The target is a post-transcriptional regulator from Priestia koreensis.

Target sequence: MPMYEEDYKRLLPVIQSKVEEFKLFGYGHVEFEEIWSFLCNKKWKKEKAVPPLYQAVNDVLSTKISDVMNYMTMESFKSSASTKMSDLGDLSDLFS

Starting nanobody (VHH), numbered sequentially along the chain: EVQLVESGGGLVQAGGSLRLSCVASGIISINAILAWYRQPPGNERDWVATIVTGWKTYADSVKGRFTVSRDNAKNTLYLQMNSLEPEDTATYYCWDHRHNIWGQGTLVTVSS

The two are predicted to dock like this:
Amino acid sequence: MPMYEEDYKRLLPVIQSKVEEFKLFGYGHVEFEEIWSFLCNKKWKKEKAVPPLYQAVNDVLSTKISDVMNYMTMESFKSSASTKMSDLGDLSDLFS
Amino acid sequence: EVQLVESGGGLVQAGGSLRLSCVASGIISINAILAWYRQPPGNERDWVATIVTGWKTYADSVKGRFTVSRDNAKNTLYLQMNSLEPEDTATYYCWDHRHNIWGQGTLVTVSS
């Protein structure tokens, strides 16, 4: 079992609930990994760690689809601007 | 199907360094959760490090000595291991969370 799995396990139900919420609104391509990546690399970037449980749960519950979609778009743009078409293959796996 | 292949293991003396590679044969998303694990001889598989895009986390036993990184253009995950100790001796595996797949492993032996 991975060590980051303690933060993962504690947040799994709440993040999965958010995944289902976004799926119901028509954003089924936003999965656990997309939300987790947004939290780690955008929301918690300055903290450089998963915050205490109460704060982390609140951060997940307050996550809006627009925030995640903007993050995914910006990451796709950065990858496309700095690398070749091979990175589009990685994005196509995300949307398949 | 995605397959993972580790390389770069070998015999090294304590205090030395090695760089492990894990090459994916299929498409791995930008947001993938990717990790390194290790299995010491006769023991269970232990978590070493995780990378999610630019976010990196490490087991306490390797923090400050190991660095995980990813080259998206080469579809490759790396583990830079510095200041190696005999207790770092293990077979090292990479792991892809989304597909729940493992590589075959690469053996690292650290001698004193």

The structures and outcomes described here are all computed predictions, and no binding has been measured.

## Candidate 1: position 55

Arginine in place of the nanobody's Trp55, in CDR2, is predicted to destabilize the complex severely and is dropped. The tryptophan rests against target Cys40, Trp44, Lys48 and Ala49, while its backbone hydrogen-bonds to target Asn41. With arginine, no reliable binding arrangement emerges. A flexible, charged chain is probably a poor substitute for a broad ring on this largely nonpolar patch.

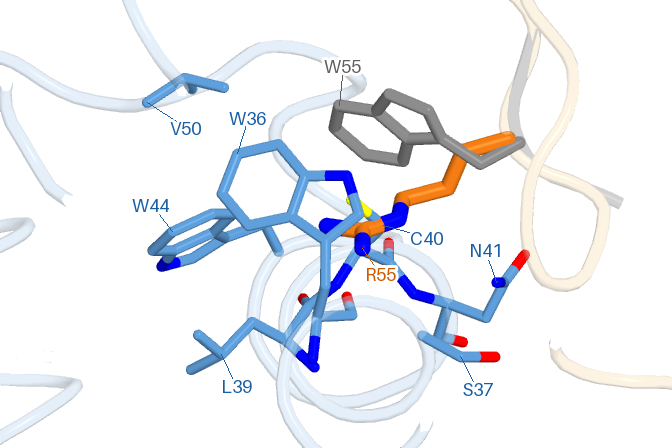
Arginine in place of Trp55, laid onto the earlier pose near target Cys40, Asn41 and Trp44, with the old side chain gray, the new one orange and target residues blue. In every panel, a dashed line is a polar contact in that particular model; the text counts only contacts that most of the models share.

## Candidate 2: positions 54 and 55

With arginine in place of Gly54 and leucine in place of Trp55, the variant is a weaker predicted binder than the working design, and neither edit stays. Arg54 forms a salt bridge with target Glu75, but approaches the like-charged Lys78 and lacks glycine's backbone bond to Asn41. Leu55 keeps its own bond to target Asn41, yet covers only Cys40 of the tryptophan's patch. The nanobody also shifts, and either edit could be responsible.

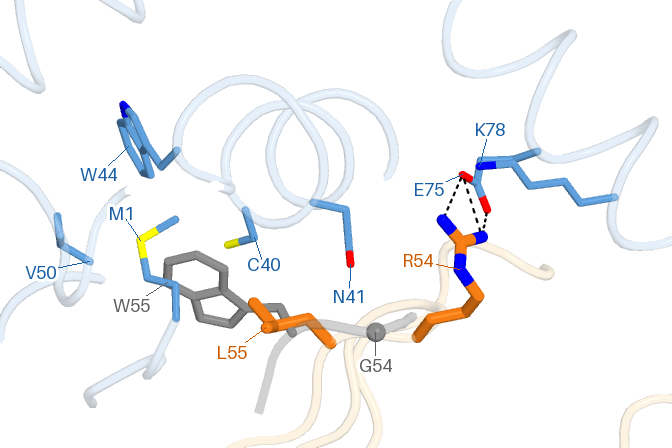
Arginine in place of Gly54 and leucine in place of Trp55, with target Cys40, Asn41, Glu75 and Lys78.

## Candidate 3: positions 31 and 56

Phenylalanine in place of Asn31, in CDR1, with glutamate in place of Lys56, in CDR2, seems to help predicted binding. Both enter the working design. Asn31 lies against target Glu34 and Ser37 and hydrogen-bonds to the serine. Phe31 gives up that bond but keeps both neighbors and reaches target Tyr71, Met72 and Glu75. A backbone bond to target Asn41 also passes from the nanobody's Val52 to Thr53.

The ring's wider coverage is a plausible source of the gain, since neither residue at 56 touches the target steadily, although the charge reversal there could contribute.

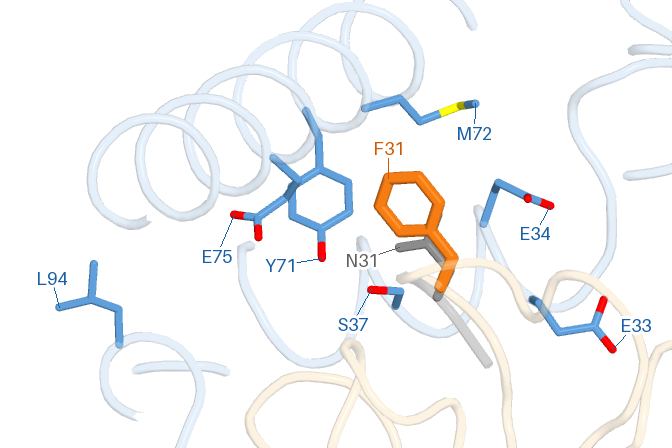
Phenylalanine in place of Asn31, with target Glu34, Ser37, Tyr71, Met72 and Glu75.

## Candidate 4: positions 31 and 98

Glutamine in place of Phe31, with asparagine in place of Arg98, greatly destabilizes the modelled complex. Both are discarded. Arg98, in CDR3, forms salt bridges with target Glu31 and Glu34, and a backbone hydrogen bond with Glu33. A short, neutral asparagine cannot supply that charge pairing, and glutamine lacks the ring at 31. The variant finds no dependable placement, so the two losses cannot be weighed separately.

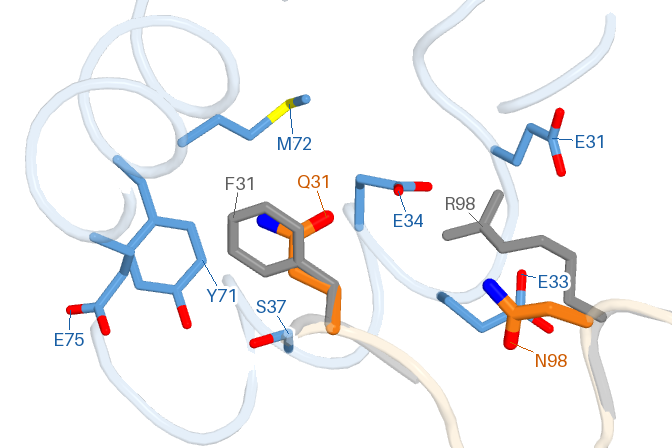
Glutamine in place of Phe31 and asparagine in place of Arg98, laid onto the earlier pose near target Glu31, Glu33, Glu34 and Tyr71.

## Candidate 5: positions 55 and 98

The variant with tyrosine in place of both Trp55 and Arg98 is expected to bind far more weakly than the working design, which stands. How it would dock is unresolved. Tyrosine keeps position 55 aromatic, but offers a smaller ring than the tryptophan, which here also hydrogen-bonds to the backbone of target Cys40. At 98 it removes the positive charge facing the target's glutamates. Either change might explain the result.

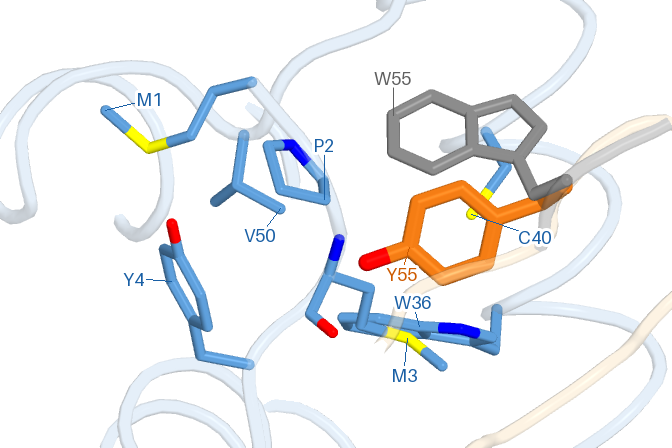
Tyrosine in place of Trp55, laid onto the earlier pose near target Trp36, Cys40 and Val50.

## Candidate 6: position 52

Isoleucine in place of Val52, in CDR2, seems not to matter for predicted binding, so valine stays. Valine sits against target Trp36 and Ser37, whereas isoleucine touches Trp36 and Cys40. Both side chains are nonpolar and branch next to the backbone, and the extra carbon appears merely to trade one neighbor for another.

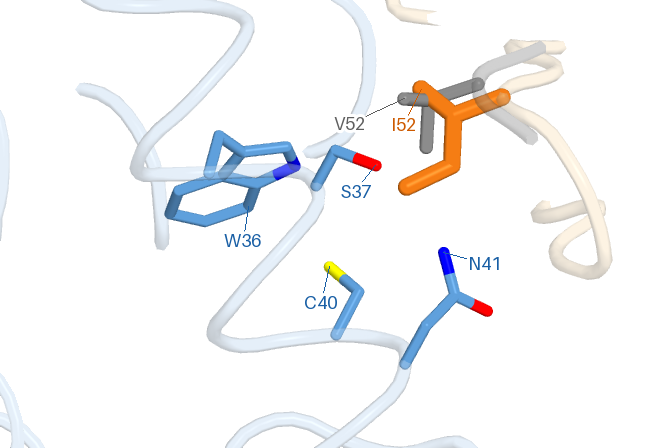
Isoleucine in place of Val52, with target Trp36, Ser37 and Cys40.

## Candidate 7: position 31

Isoleucine in place of Phe31 destabilizes the predicted complex and is not kept. It touches target Glu33, Glu34 and Ser37, but no longer reaches Tyr71, Met72 or Glu75. The nanobody moves, taking its Ile30 away from target Glu75 and its Val52 away from target Ser37. This single edit suggests that nonpolar character is not enough at 31, and that the ring's reach and shape matter.

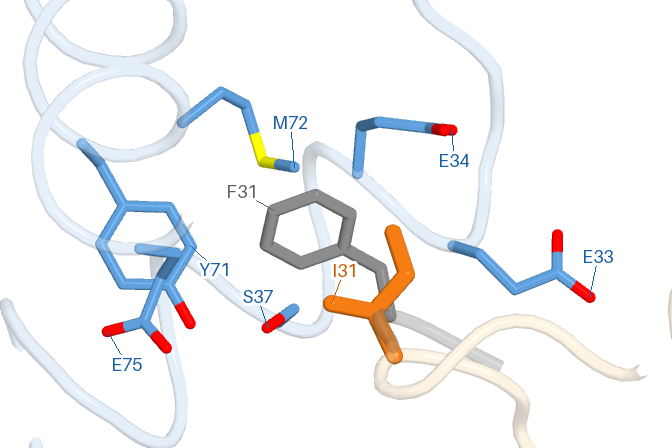
Isoleucine in place of Phe31, with target Glu33, Glu34, Ser37, Tyr71 and Met72.

## Candidate 8: positions 31 and 57

With proline in place of Phe31 and alanine in place of Thr57, the variant is a much weaker computed binder than the working design, and is set aside. No trustworthy docked structure results. Proline cannot span the surface that phenylalanine covers, and it may distort CDR1. Thr57, in CDR2, only grazes target Met3, which makes position 31 the likelier cause without ruling out the alanine.

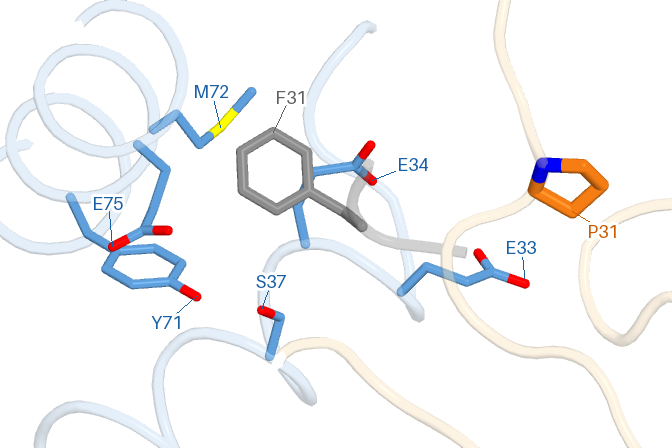
Proline in place of Phe31, laid onto the earlier pose near target Glu34, Ser37, Tyr71 and Met72.

## Candidate 9: positions 31 and 52

Threonine in place of Phe31, with leucine in place of Val52, seems to hurt predicted binding badly. Neither is carried forward. Threonine is probably too short to reach target Tyr71 and Met72, while leucine changes the shape presented to target Trp36 and Ser37. The variant's position on the target is uncertain, and the loss cannot be assigned to one edit.

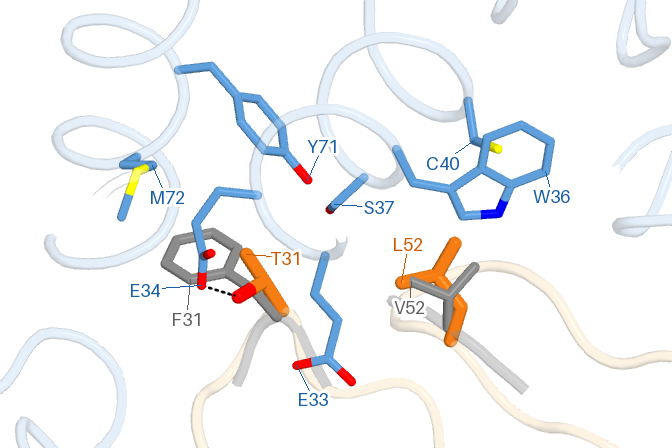
Threonine in place of Phe31 and leucine in place of Val52, with target Trp36, Ser37, Tyr71 and Met72.

## Candidate 10: positions 30 and 97

Threonine in place of Ile30, with phenylalanine in place of His97, strongly destabilizes the modelled complex, and both are dropped. Ile30, in CDR1, leans on target Glu75 and Ser79. His97, in CDR3, nestles against target Tyr8, Phe32 and Glu33, hydrogen-bonding to the tyrosine and glutamate. Phenylalanine's ring cannot make those bonds, and threonine offers less nonpolar surface than isoleucine. Both could matter, but no reliable pose is available to check.

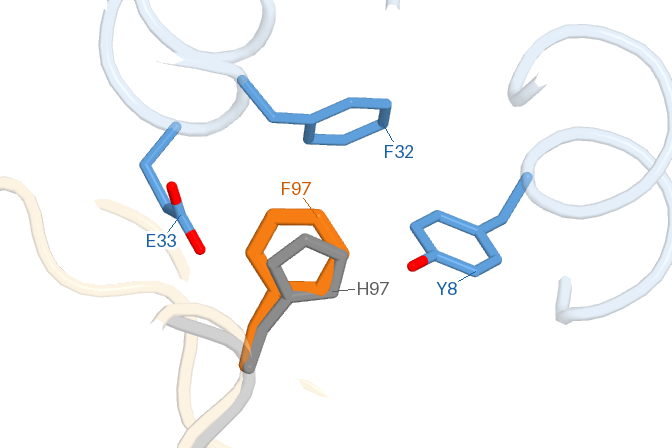
Phenylalanine in place of His97, laid onto the earlier pose near target Tyr8, Phe32 and Glu33.

## Candidate 11: positions 33 and 52

The variant with arginine in place of Ile33 and methionine in place of Val52 is predicted to bind more weakly than the working design, and is not adopted. Ile33, in CDR1, fits against target Phe32, Glu33 and Trp36. Arginine keeps only Glu33 and hydrogen-bonds to target Tyr8, while Met52 leaves target Ser37 and stretches toward the aromatic residues Ile33 covered.

The nanobody repositions, gaining some contacts but separating its Trp47 from target Tyr4 and its Trp55 from target Cys40. The longer side chains may fit only at the expense of packing elsewhere.

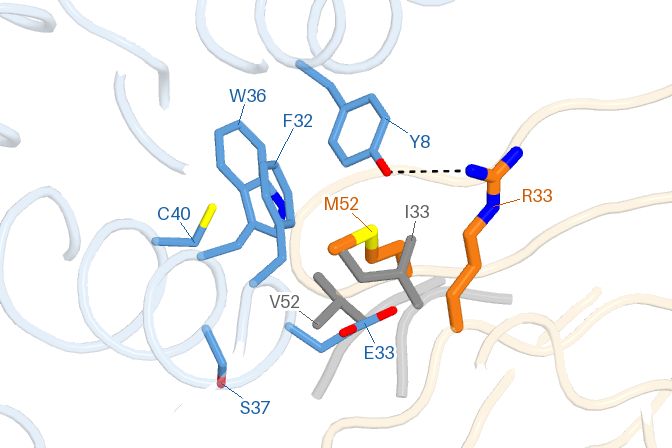
Arginine in place of Ile33 and methionine in place of Val52, with target Tyr8, Phe32, Glu33 and Trp36.

## Candidate 12: positions 30 and 100

Leucine in place of Ile30, with aspartate in place of Asn100, seems to help computed binding, and both join the working design. Leucine touches the same target residues, Glu75 and Ser79, and position 100 in CDR3 has no lasting target contact before or after.

The differences lie elsewhere. In the nanobody, Val52 and Gly54 gain backbone bonds to target Asn41, while Thr53 exchanges its own for a hydrogen bond to target Ser37. His97 also loses its packing against target Glu33. CDR2 may be better seated, but the contacts do not show which edit causes this.

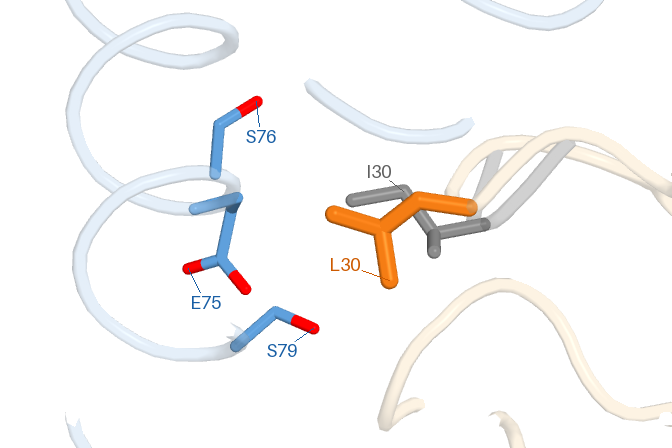
Leucine in place of Ile30, with target Glu75, Ser76 and Ser79.

## Candidate 13: positions 29 and 53

Aspartate in place of Ser29, with alanine in place of Thr53, destabilizes the predicted complex. Neither stays. Ser29, in CDR1, just brushes target Glu34, so aspartate brings two negative charges together. Alanine lacks the hydroxyl for Thr53's bond to target Ser37, and the nanobody's Gly54 also loses its bond to target Asn41. Repulsion and lost hydrogen bonds may both contribute.

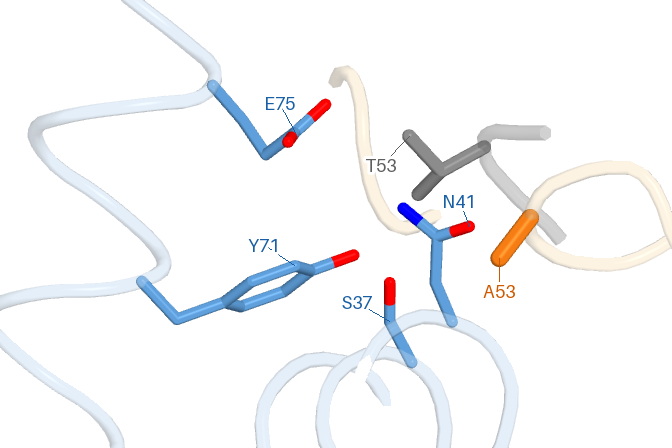
Alanine in place of Thr53, with target Ser37, Asn41 and Tyr71.

## Candidate 14: position 57

With aspartate in place of Thr57, the variant is a far weaker modelled binder than the working design, so threonine remains. Thr57 by now lies against target Met3 and Tyr4, whereas aspartate only skims Pro2. The hydrogen bonds gained in candidate 12 disappear, and the nanobody's Thr53 returns to target Asn41. A carboxylate probably suits this nonpolar stretch poorly, unsettling the rest of CDR2.

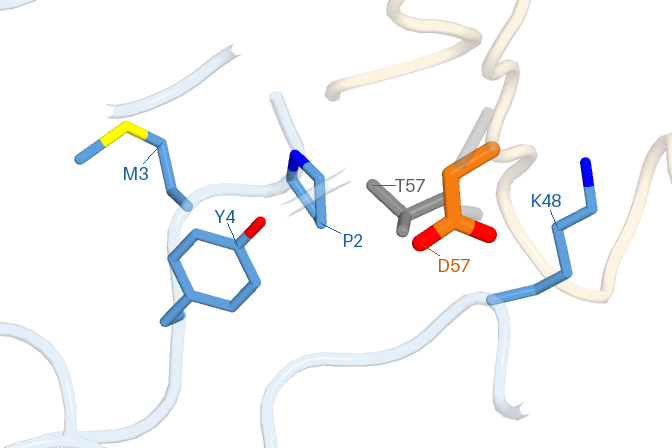
Aspartate in place of Thr57, with target Pro2, Met3 and Tyr4.

## Candidate 15: position 50

Proline in place of Thr50, in CDR2, seems to hurt predicted binding greatly and is discarded. Threonine has only slight contact with target Pro2 and Met3, and proline has no steady contact at all. However, the nanobody shifts: its Val52 parts from target Ser37 and Asn41, and its Thr53 loses the bond to Ser37. Proline's constrained backbone likely distorts the strand that positions these residues.

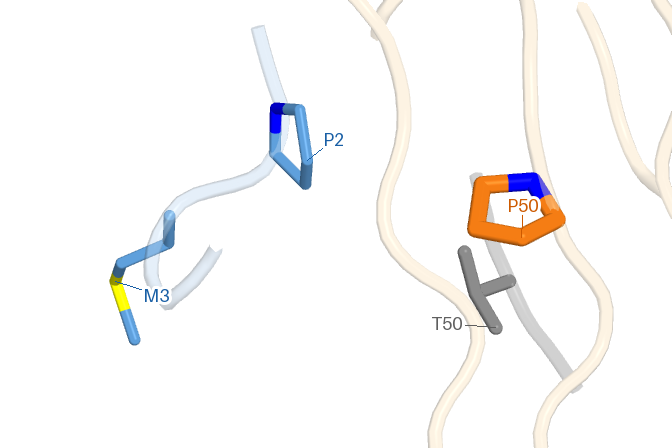
Proline in place of Thr50, with target Pro2 and Met3.

## Candidate 16: position 54

Asparagine in place of Gly54 stabilizes the computed complex and becomes part of the working design. It preserves the backbone bond to target Asn41 and adds a hydrogen bond to target Glu75. Arginine also reached that glutamate in candidate 2, but alongside a second edit and without the Asn41 bond. A short, neutral amide appears to engage both partners without bringing a positive charge toward target Lys78.

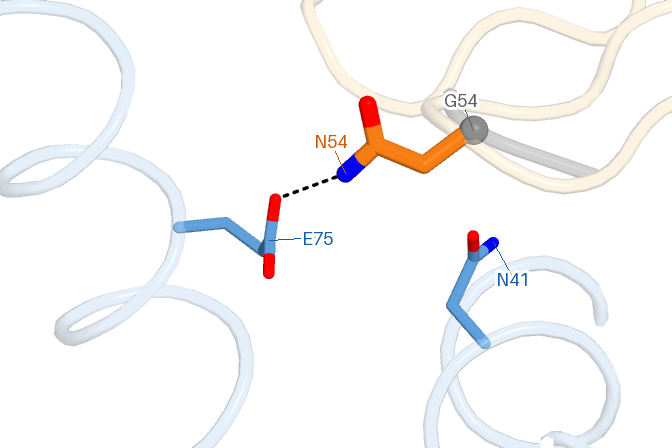
Asparagine in place of Gly54, with target Asn41 and Glu75.

## Candidate 17: position 52

The variant with leucine in place of Val52 is expected to bind far more weakly than the working design, and valine is retained. Leucine keeps the contacts with target Trp36, Ser37 and Asn41, and adds Cys40. Elsewhere, the nanobody's Trp55 gains target Met3 and its Trp95 loses target Pro2. These modest changes do not explain so large a drop. Since isoleucine was tolerated, branching next to the backbone may matter here.

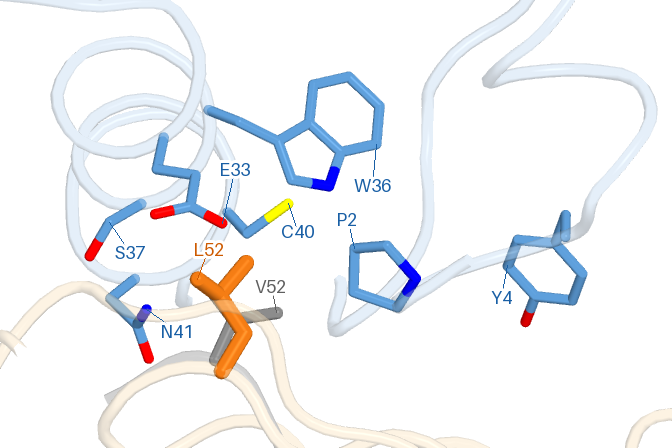
Leucine in place of Val52, with target Trp36, Ser37, Cys40 and Asn41.

## The resulting design

Candidate 16 is the best overall, with a confidently modelled interface and far better predicted binding than the starting nanobody. It carries Leu30, Phe31, Asn54, Glu56 and Asp100.

Final sequence: EVQLVESGGGLVQAGGSLRLSCVASGIISLFAILAWYRQPPGNERDWVATIVTNWETYADSVKGRFTVSRDNAKNTLYLQMNSLEPEDTATYYCWDHRHDIWGQGTLVTVSS

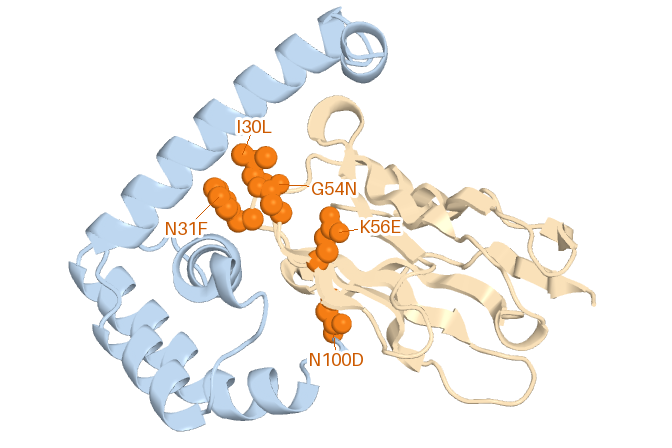
The whole final complex, with the target pale blue, the nanobody pale orange and side chains that differ from the start as orange spheres.

## What this target wants

The predictions favor large aromatic side chains at two nanobody positions: Phe31, bridging target Glu34 and Ser37 to Tyr71 and Met72, and Trp55, covering target Cys40, Lys48 and Ala49. Compact, branched Ile33 and Val52 suit the surface around target Trp36, with isoleucine an equal alternative at 52. Leu30 rests against target Ser76 and Ser79, and framework Tyr37 and Trp47 meet the target's N-terminus.

The favored polar contacts are backbone bonds from nanobody positions 52, 54 and 55 to target Asn41, Thr53's bond to target Ser37, and Asn54's to target Glu75. In CDR3, His97 hydrogen-bonds to target Tyr8 and Glu33, and Arg98 pairs its charge with target Glu31, Glu33 and Glu34. Support for keeping Ile33, Thr53, His97 and Arg98, and for adopting Leu30, Glu56 and Asp100, comes only from paired edits.

Single edits argue against isoleucine at 31, proline at 50, leucine at 52, arginine at 55 and aspartate at 57. More tentatively, the predictions also disfavor a negative charge at 29, beside target Glu34.